The target is magnesium-dependent phosphatase-1 from Mucorales, with the sequence: MTTSLLKKIPSKLPKMIVFDLDYTLWPEWIDCTGGPPYVYDEASNAVINPLGESLGFFEHTATIIALVKAFPDIQIGIASRTHTPEWAKSAIKLLRIPDLDNSTLIENVDYLEIYPGSKLKHFKSLSQKSGISCSEMLFFDDESRNREVCKLGVHFIHVNTKTGITPFQFENALHAFASNSGTTQTKMDKFFIAASKSKTQIKK

The starting antibody Fv has heavy (HC) and light (LC) chains, each numbered sequentially: VH: QVQLVQSGAEVKKPGASVKVSCKASGYNILFLAIHWVRQAPGQGLEWMGRITFLIGNAKYAPRLQDRVTMTRDTSTSTVYMELSSLRSEDTAVYYCARVYGRRLDYWGQGTTVTVSS VL: DVVMTQSPLSLPVTLGQPASISCKSSQSLVNELGNNNLNWFQQRPGQSPRRLIYEASNRDSGVPDRFSGSGSGTDFTLKISRVEAEDVGVYYCMQGVRGKPTFGQGTRLEIK

Here is the predicted structure of the unmutated complex.
């Protein structure tokens, strides 16, 4: 179903796609939960903590990860400011991607940057470790304050906290990256903010 | 379970072309990246390239890029590898293999291609 | 371009004796999580390759426990604790880093 939305793949693709965690891949602030130890619940594809709190992906998260992996030259990074880095790592070691032979999220990630503070540090580290320029990076994050990474050349995509990343939004982000390579990040940010606030953002 | 079933053995003359098929079966085949690896008699494994079902893009080994073409047909769940301008040193067993996700390893049964004058 | 180098290239072994195969990479294969992107394959005569070990030390399902992998970074070892007749074949290491897989030259294991 969702894979049909990618029939017109852009000629220029990012070398790395970077995801925030909280309210980007899952609908929770993980550091505001009771935390691990977790038990994995296969039926819901979620982790359950000792308080009975469940943490699982947004509806489309697993599909988005699988879609990125279908582009074998694109690397996946995580950039998270959570105050509980070990809780986040514990969750991504258990949460599964059904379309990738039920592998865990962490098995499909190439670089992890999970620690508090400005994401400028996260992206400098991602670039240093990968050898990939920040201008070749596409970044999904729900928080406007993290747009500061555009100063490094990163292409920022705002995520709706109610839905996470949808296949439609993912496809549009790839096309926007291709169209705006070499364009200022500020212009791209304004374009996506405007699109996300339009009527087309309403459910459906 | 994912399975990869290849087309049968081929005997070709130098200068001809060969097209080997690899049919994938199982769930979620759109996310497969299918690699082609060949093995000349008594030799090691040589990576030739790969193609993805979802977007159909291919990447080729530089040594072969001017002679190899990979295509896919999503309606039949099949990828193809075509090698042109065949030489005697192209005599080999040709394997398709799935290498999507680090934890999974699936190989086709191999297709013997013999190039003889 | 990651070059994989195996030694020895030929390994005659007496039945029931141990065997050891070395693989070196031109670049570190360890990722940020401490996992090494190094695989070992067995190819029995006339058969397709079969993975034995992934991430340097993890056996695939159905692989006998006499096979073990070890090493980190650039130096890796496959060991067979007691060689059996069915172990005859060629063994390959492979790095599976995104982009282009590369293989070692292969080690032919034979029974003396």
């Amino acid at each position: 179903m969702t894979t049909s939305l990618l029939k017109k793949i852009p000629s220029k693709l990012p070398k790395m796609i970077v995801f925030d965690l909280d309210y980007t891949l899952w609908p929770e602030w993980i550091d505001c939960t009771g935390g691990p130890p977790y038990v994995y619940d296969e039926a819901s594809n979620a982790v359950i903590n000792p308080l009975g709190e469940s943490l699982g992906f947004f509806e489309h998260t697993a599909t988005i990860i699988a879609l990125v992996k279908a582009f074998p030259d694109i690397q996946i990074g995580i950039a998270s400011r959570t105050h509980t880095p070990e809780w986040a790592k514990s969750a991504i070691k258990l949460l599964r991607i059904p379309d990738l032979d039920n592998s865990t999220l962490i098995e499909n990630v190439d670089y992890l940057e999970i620690y508090p503070g400005s994401k400028l540090k996260h992206f400098k580290s991602l670039s240093q470790k990968s050898g990939i320029s920040c201008s070749e990076m596409l970044f999904f994050d729900d928080e406007s304050r993290n747009r500061e990474v555009c100063k490094l050349g990163v292409h920022f995509i705002h995520v709706n906290t109610k839905t996470g990343i949808t296949p439609f939004q993912f496809e549009n982000a790839l096309h926007a990256f291709a169209s705006n390579s070499g364009t200022t990040q500020t212009k791209m940010d304004k374009f996506f903010i405007a699109a996300s606030k339009s009527k087309t953002q309403i459910k459906k | 379970q994912v399975q990869l079933v290849q087309s049968g053995a081929e005997v070709k003359k130098p200068g001809a072309s060969v097209k080997v098929s690899c049919k994938a079966s199982g769930y979620n085949i759109l996310f497969l990246a299918i690699h082609w690896v060949r093995q000349a008699p008594g030799q090691g494994l040589e990576w030739m390239g790969r193609i993805t079902f979802l977007i159909g893009n291919a990447k080729y080994a530089p040594r072969l890029q001017d002679r190899v073409t990979m295509t896919r047909d999503t309606s039949t769940s099949t990828v193809y590898m075509e090698l042109s301008s065949l030489r005697s040193e192209d005599t080999a067993v040709y394997y398709c293999a799935r290498v999507y996700g680090r934890r999974l390893d699936y190989w086709g049964q191999g297709t013997t291609v013999t190039v003889s004058s | 371009d990651v070059v994989m180098t195996q030694s020895p290239l030929s390994l005659p072994v007496t039945l029931g004796q141990p065997a050891s195969i070395s693989c070196k990479s031109s670049q570190s294969l360890v990722n940020e999580l401490g996992n090494n992107n190094l695989n070992w394959f067995q190819q029995r005569p006339g058969q397709s390759p079969r993975r034995l070990i992934y991430e340097a030390s993890n056996r695939d399902s159905g692989v006998p426990d006499r096979f073990s992998g070890s090493g980190s970074g650039t130096d890796f070892t496959l060991k067979i604790s007691r060689v059996e007749a069915e172990d005859v074949g060629v063994y390959y290491c492979m790095q599976g880093v995104r982009g282009k897989p590369t293989f070692g030259q292969g080690t032919r294991l034979e029974i003396k």

All structures and binding outcomes described here are computed predictions rather than measurements.

The first mutant is HC Leu104→Met/LC Glu32→Leu. In the starting design, HC Leu104 rests against target Asp101, and LC Glu32 forms a salt bridge with target Lys129. If these substitutions are applied, predicted binding falls sharply. The mutant cannot be placed reliably on the target, so there are no new contacts to explain the loss.

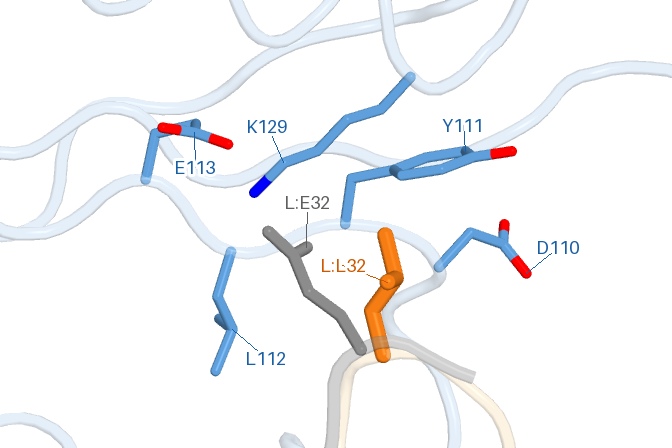
LC Glu32→Leu, with the old side chain in gray, the new one in orange, and target residues including Tyr111 and Lys129 in blue. The close-ups each come from a single predicted structure, whose polar contacts are dashed; some don't hold up in repeat predictions, and the text doesn't count them.

HC Leu104→His/LC Arg98→Asn alters the same neighbor of target Asp101, together with an arginine that pairs with target Asp110. In the model, the combination appears to impair binding severely relative to the starting design. No dependable complex emerges. Losing the charge pair is a plausible cost, but its effect cannot be separated from that of the histidine.

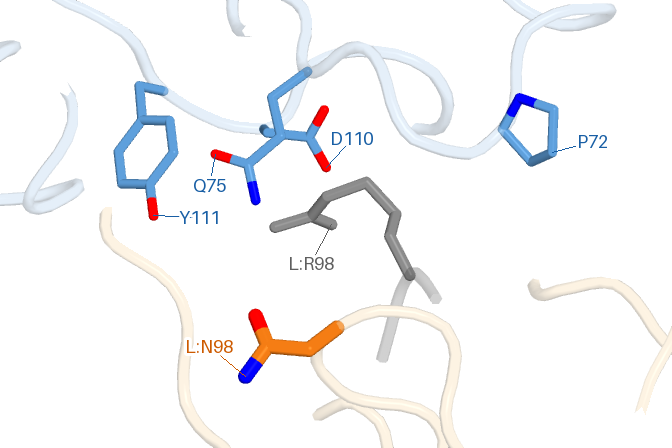
LC Arg98→Asn beside target Pro72, Gln75, Asp110 and Tyr111.

HC Phe53→Pro/HC Asn57→Leu replaces two CDR-H2 residues that have no persistent contact with the target. Bearing these substitutions, the binder is predicted to bind much more strongly, and it becomes the running best. The proline makes no lasting contact either, and the leucine only grazes target Ile9. The gains lie elsewhere: HC Thr52 now sits against target Ala70 and hydrogen-bonds to its backbone, while HC Leu32 meets target Leu100. Proline restricts backbone motion and may settle the loop into a favorable shape, although neither substitution is tested alone.

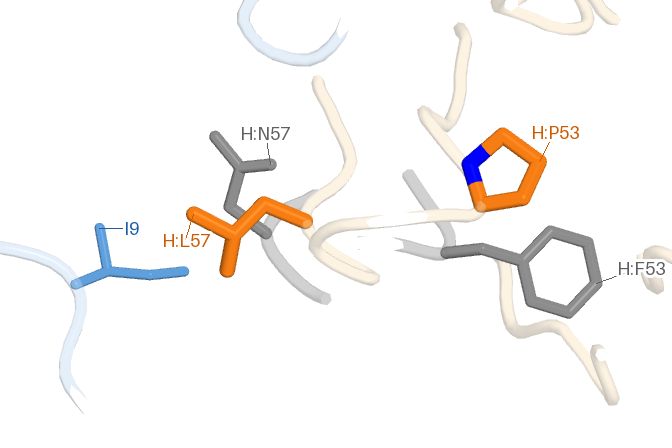
HC Phe53→Pro/HC Asn57→Leu with target Ile9.

On this background, HC Thr52→Gln/LC Glu32→Ala changes the threonine touching target Ala70 and Pro72. It also removes the glutamate, which here lies against target Tyr111 and Leu112 and pairs with Lys129, but is close to the similarly charged Glu113. With both on the binder, computed binding is about level with the running best, which is retained. The glutamine keeps the packing but lacks the backbone hydrogen bond, and HC Ile55 leaves target Ala70. The alanine still touches target Tyr111, while LC Leu33 gains target Asp110 and Tyr111. Losses on one chain may offset gains on the other.

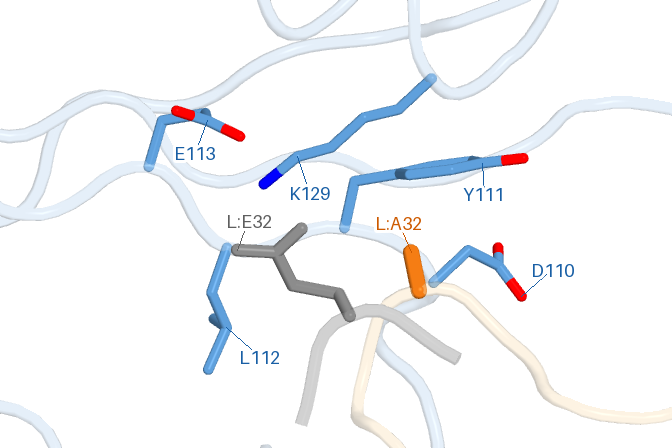
LC Glu32→Ala near target Tyr111, Leu112, Glu113 and Lys129.

HC Thr52→Gln/LC Glu32→Leu revisits those positions, beside target Ala70 and Lys129 respectively. Once the pair is introduced, the Fv is expected to become a far weaker binder than the running best, and no credible bound arrangement is found. This mutant differs from the preceding one only at LC position 32, so alanine is clearly preferred to leucine in this context, perhaps because the larger nonpolar side chain fits poorly.

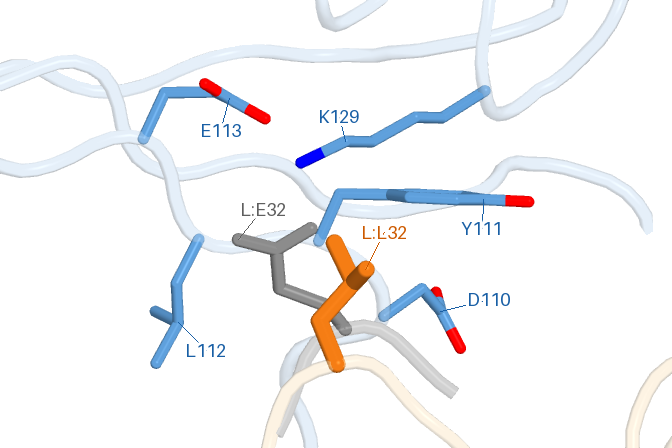
LC Glu32→Leu alongside target Asp110 to Glu113 and Lys129.

HC Tyr100→Ser/LC Glu32→Ile replaces the same glutamate and a CDR-H3 tyrosine that lies against target Asp101 and Ser103, hydrogen-bonding to their backbones. The modelled complex is less tight than that of the running best. The serine scarcely reaches target Asp101, probably being too short to stand in for tyrosine. The isoleucine contacts target Val109 through Leu112, but LC Leu33 loses target Leu112 and HC Arg102 no longer packs against target Glu107. Added packing at one position can thus accompany a net loss.

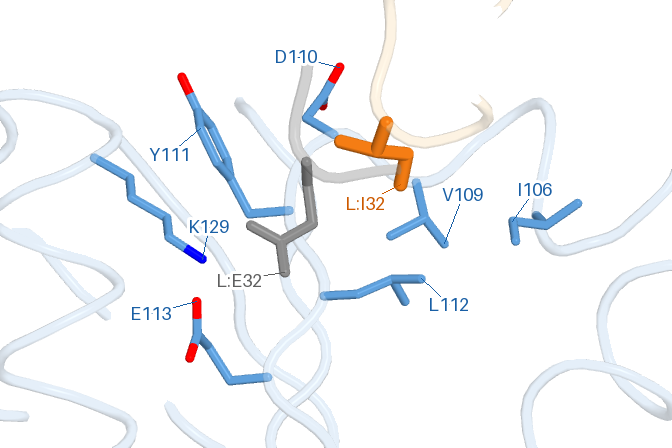
LC Glu32→Ile with target Ile106, Val109 to Glu113, and Lys129.

HC Tyr27→Phe/LC Leu33→Ile changes a tyrosine touching target Asp101 and a leucine touching target Ile106 and Leu112. If these substitutions are made in the running best, predicted binding drops steeply. The phenylalanine only brushes target Asp101, and the isoleucine keeps Ile106 but not Leu112. Both exchanges are chemically conservative, which suggests that the hydroxyl, the position of the aliphatic branch, or both matter to the fit.

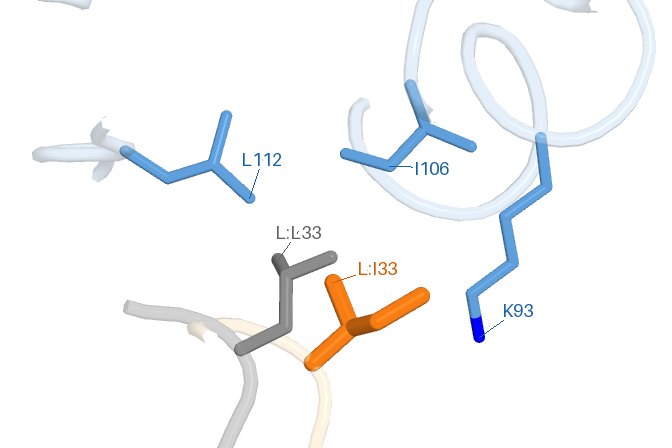
LC Leu33→Ile beside target Lys93, Ile106 and Leu112.

HC Phe31→Leu/HC Arg103→Thr removes a ring seated against target Ala66, Leu67, Asp99 and Leu100, along with a salt bridge to target Glu107. The pair appears to weaken computed binding greatly compared with the running best. The mutant has no trustworthy placement, so reduced nonpolar coverage and the missing charge remain only possible explanations.

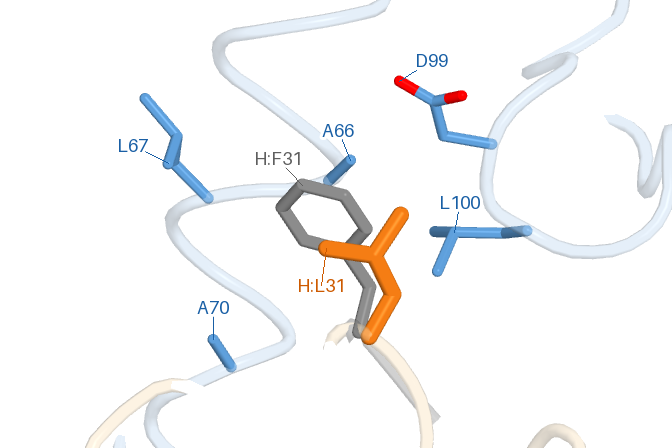
HC Phe31→Leu among target Ala66, Leu67, Ala70, Asp99 and Leu100.

HC Lys59→Asp/HC Gly101→Trp replaces a lysine paired with target Asp73 and a glycine in marginal contact with target Lys69, Glu107 and Asn108. Carrying both, the binder is predicted to bind less strongly than the running best. The new aspartate sits near target Asp73, presumably turning attraction into repulsion. Despite its size, the tryptophan merely skims target Glu107, and HC Ile55 loses target Ala70.

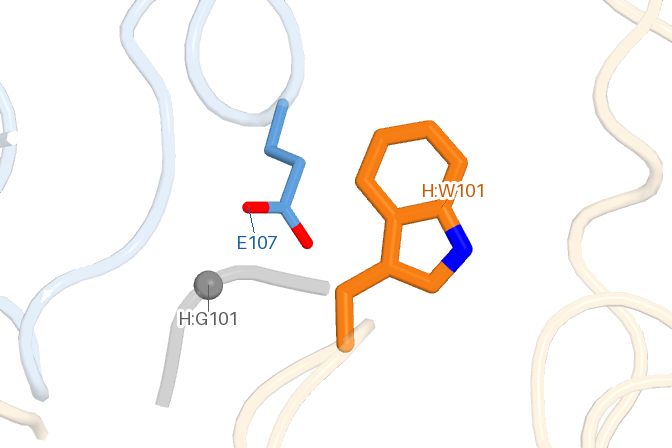
HC Gly101→Trp near target Glu107, with the old binder superimposed on the new pose.

LC Glu32→Ala/LC Arg98→Lys again shortens the glutamate near target Glu113 and Lys129. The arginine it replaces pairs with target Asp110, hydrogen-bonds to the backbone of Ile74 and presses against the positively charged Lys69. With these on the binder, predicted binding is up, and the mutant becomes the running best. The lysine preserves the salt bridge and hydrogen bond and packs against target Asp110 instead of Lys69, though that charge remains nearby. The alanine touches target Tyr111, and LC Leu33 again gains target Asp110 and Tyr111. This recurrence suggests that a small neighbor lets the leucine settle more fully, although the improvement can be assigned only to the pair.

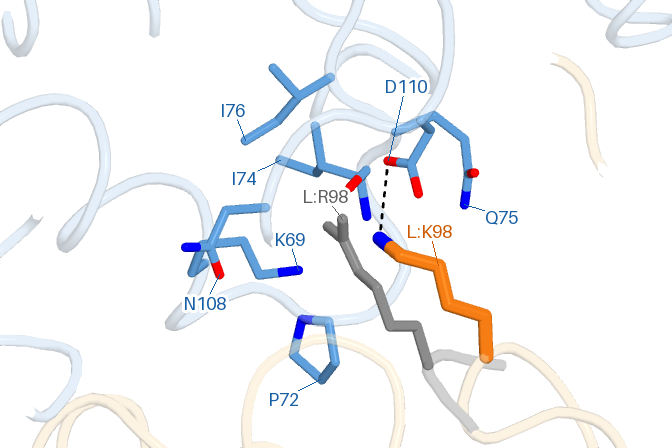
LC Arg98→Lys with target residues including Lys69, Ile74 and Asp110.

HC Leu32→His/HC Thr52→Gln alters the leucine against target Leu100 and the threonine bonded to the backbone of target Ala70. Once these are introduced, the modelled Fv becomes a much weaker binder than the new running best. The histidine still meets target Leu100 and the glutamine touches Ala70 and Pro72, but the backbone hydrogen bond is gone. HC Tyr27 also loses target Asp101, HC Ile55 loses target Ala70, and HC Asn28 loses its hydrogen bond to target Asp99. Since the glutamine is tolerated in an earlier combination, the polar histidine may be disturbing CDR-H1.

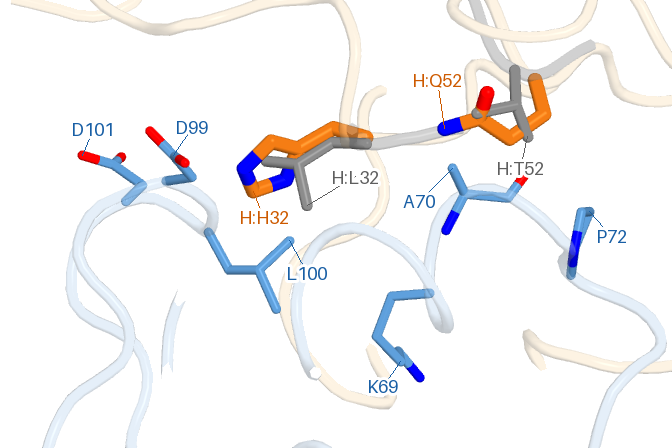
HC Leu32→His/HC Thr52→Gln near target Ala70, Pro72 and Asp99 to Asp101.

HC Phe31→Asp/LC Leu33→Ile replaces the ring covering target Ala66, Leu67, Asp99 and Leu100, and the leucine now spanning target Ile106 and Asp110 to Leu112. The resulting complex is predicted to be far less tight than that of the running best, and its geometry is uncertain. A carboxylate would probably suit neither the nonpolar patch nor target Asp99, and the isoleucine may add to the cost.

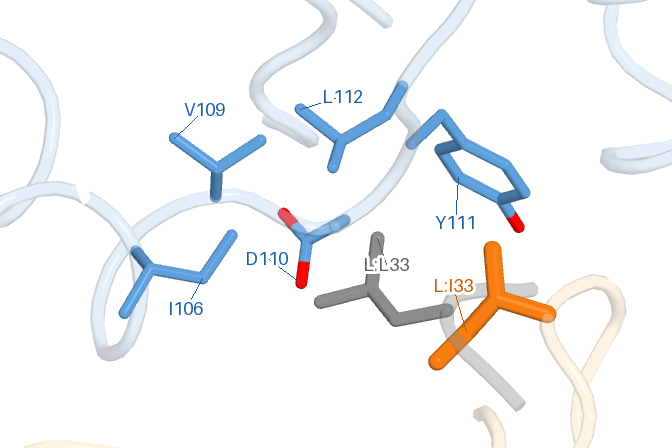
LC Leu33→Ile with target Ile106 and Val109 to Leu112, the mutant superimposed on the earlier design's pose.

HC Gly101→Phe/LC Leu33→Arg changes that same leucine and the glycine at the fringe of target Glu107 and Asn108. If both are applied, binding is expected to fall far below the running best. The phenylalanine lies against target Glu107, but the arginine retains only Ile106. HC Tyr27 loses target Asp101, and HC Tyr100 loses its backbone hydrogen bonds to target Asp101 and Ser103. The added ring may displace CDR-H3, while a long charged side chain seems a poor replacement for leucine packing.

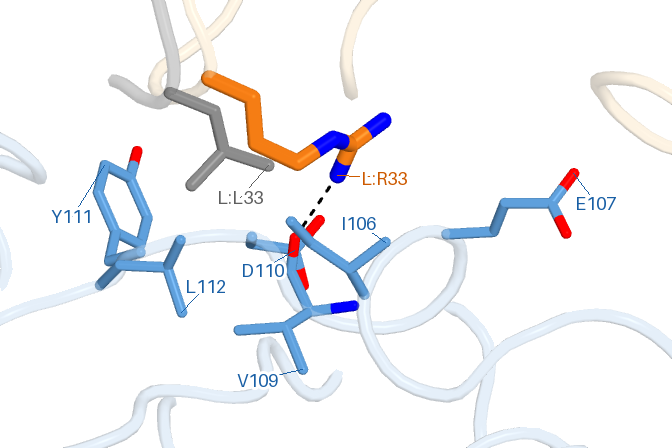
LC Leu33→Arg beside target Ile106, Glu107 and Val109 to Leu112.

LC Leu33→Tyr/LC Lys98→Asn exchanges the leucine for an aromatic residue and removes the lysine that engages target Asp110 and the Ile74 backbone. This appears to impair predicted binding relative to the running best. The tyrosine contacts only target Ile106, and the asparagine hydrogen-bonds to Asp110 without the salt bridge or backbone bond. HC Ile55 loses target Ile9, and HC Arg102 loses its packing against target Glu107 and its bond to the Ile106 backbone. Both shape and charge plausibly contribute.

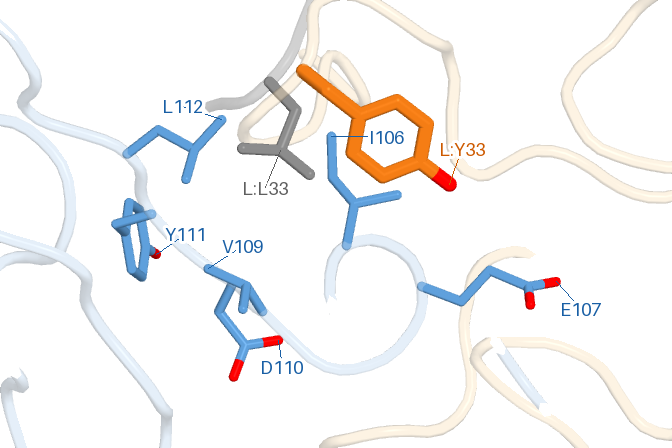
LC Leu33→Tyr near target Ile106, Glu107 and Val109 to Leu112.

The best design overall carries HC Phe53→Pro/HC Asn57→Leu/LC Glu32→Ala/LC Arg98→Lys. It has a confidently modelled interface and is predicted to bind far better than the starting design.

Its sequence is: VH: QVQLVQSGAEVKKPGASVKVSCKASGYNILFLAIHWVRQAPGQGLEWMGRITPLIGLAKYAPRLQDRVTMTRDTSTSTVYMELSSLRSEDTAVYYCARVYGRRLDYWGQGTTVTVSS VL: DVVMTQSPLSLPVTLGQPASISCKSSQSLVNALGNNNLNWFQQRPGQSPRRLIYEASNRDSGVPDRFSGSGSGTDFTLKISRVEAEDVGVYYCMQGVKGKPTFGQGTRLEIK

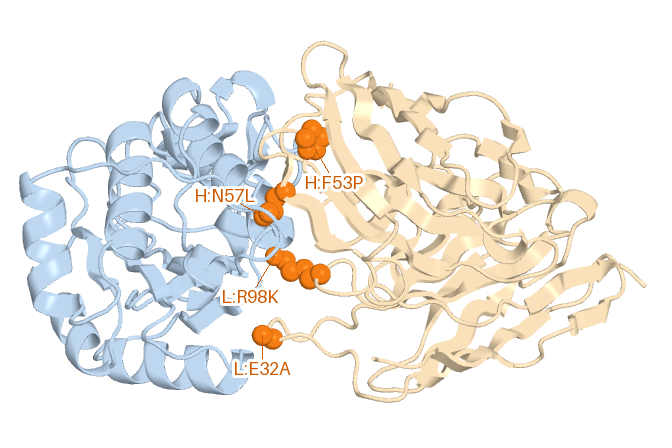
The final complex, with the target in pale blue, the binder in pale orange and the substituted side chains as orange spheres.

Against this target, the predictions favor closely fitted nonpolar side chains: HC Phe31 and HC Leu32 around target Leu100, HC Leu54 and HC Ile55 around target Ala70, and LC Leu33 across target Ile106 and Asp110 to Leu112. They also favor positive partners for the target's acidic residues, with HC Arg50 and HC Lys59 at Asp73, HC Arg98 at Asp101, HC Arg103 at Glu107 and LC Lys98 at Asp110. HC Thr52, HC Tyr100 and HC Arg102 supply hydrogen bonds to the target backbone, while HC Tyr27 and HC Asn28 engage target Asp101 and Asp99. Several of these positions are never varied, so their roles rest on modelled contacts alone.

The preferred combinations are proline and leucine at HC positions 53 and 57, and alanine and lysine at LC positions 32 and 98. The predictions disfavor mutants with a large aliphatic residue at LC position 32, an aromatic ring in place of HC Gly101, a negative charge at HC position 31 or 59, or a neutral asparagine at LC position 98. The same holds for every tested replacement of LC Leu33, HC Leu32 or HC Leu104. Because all substitutions come in pairs, these preferences are firmer for the combinations than for any single residue.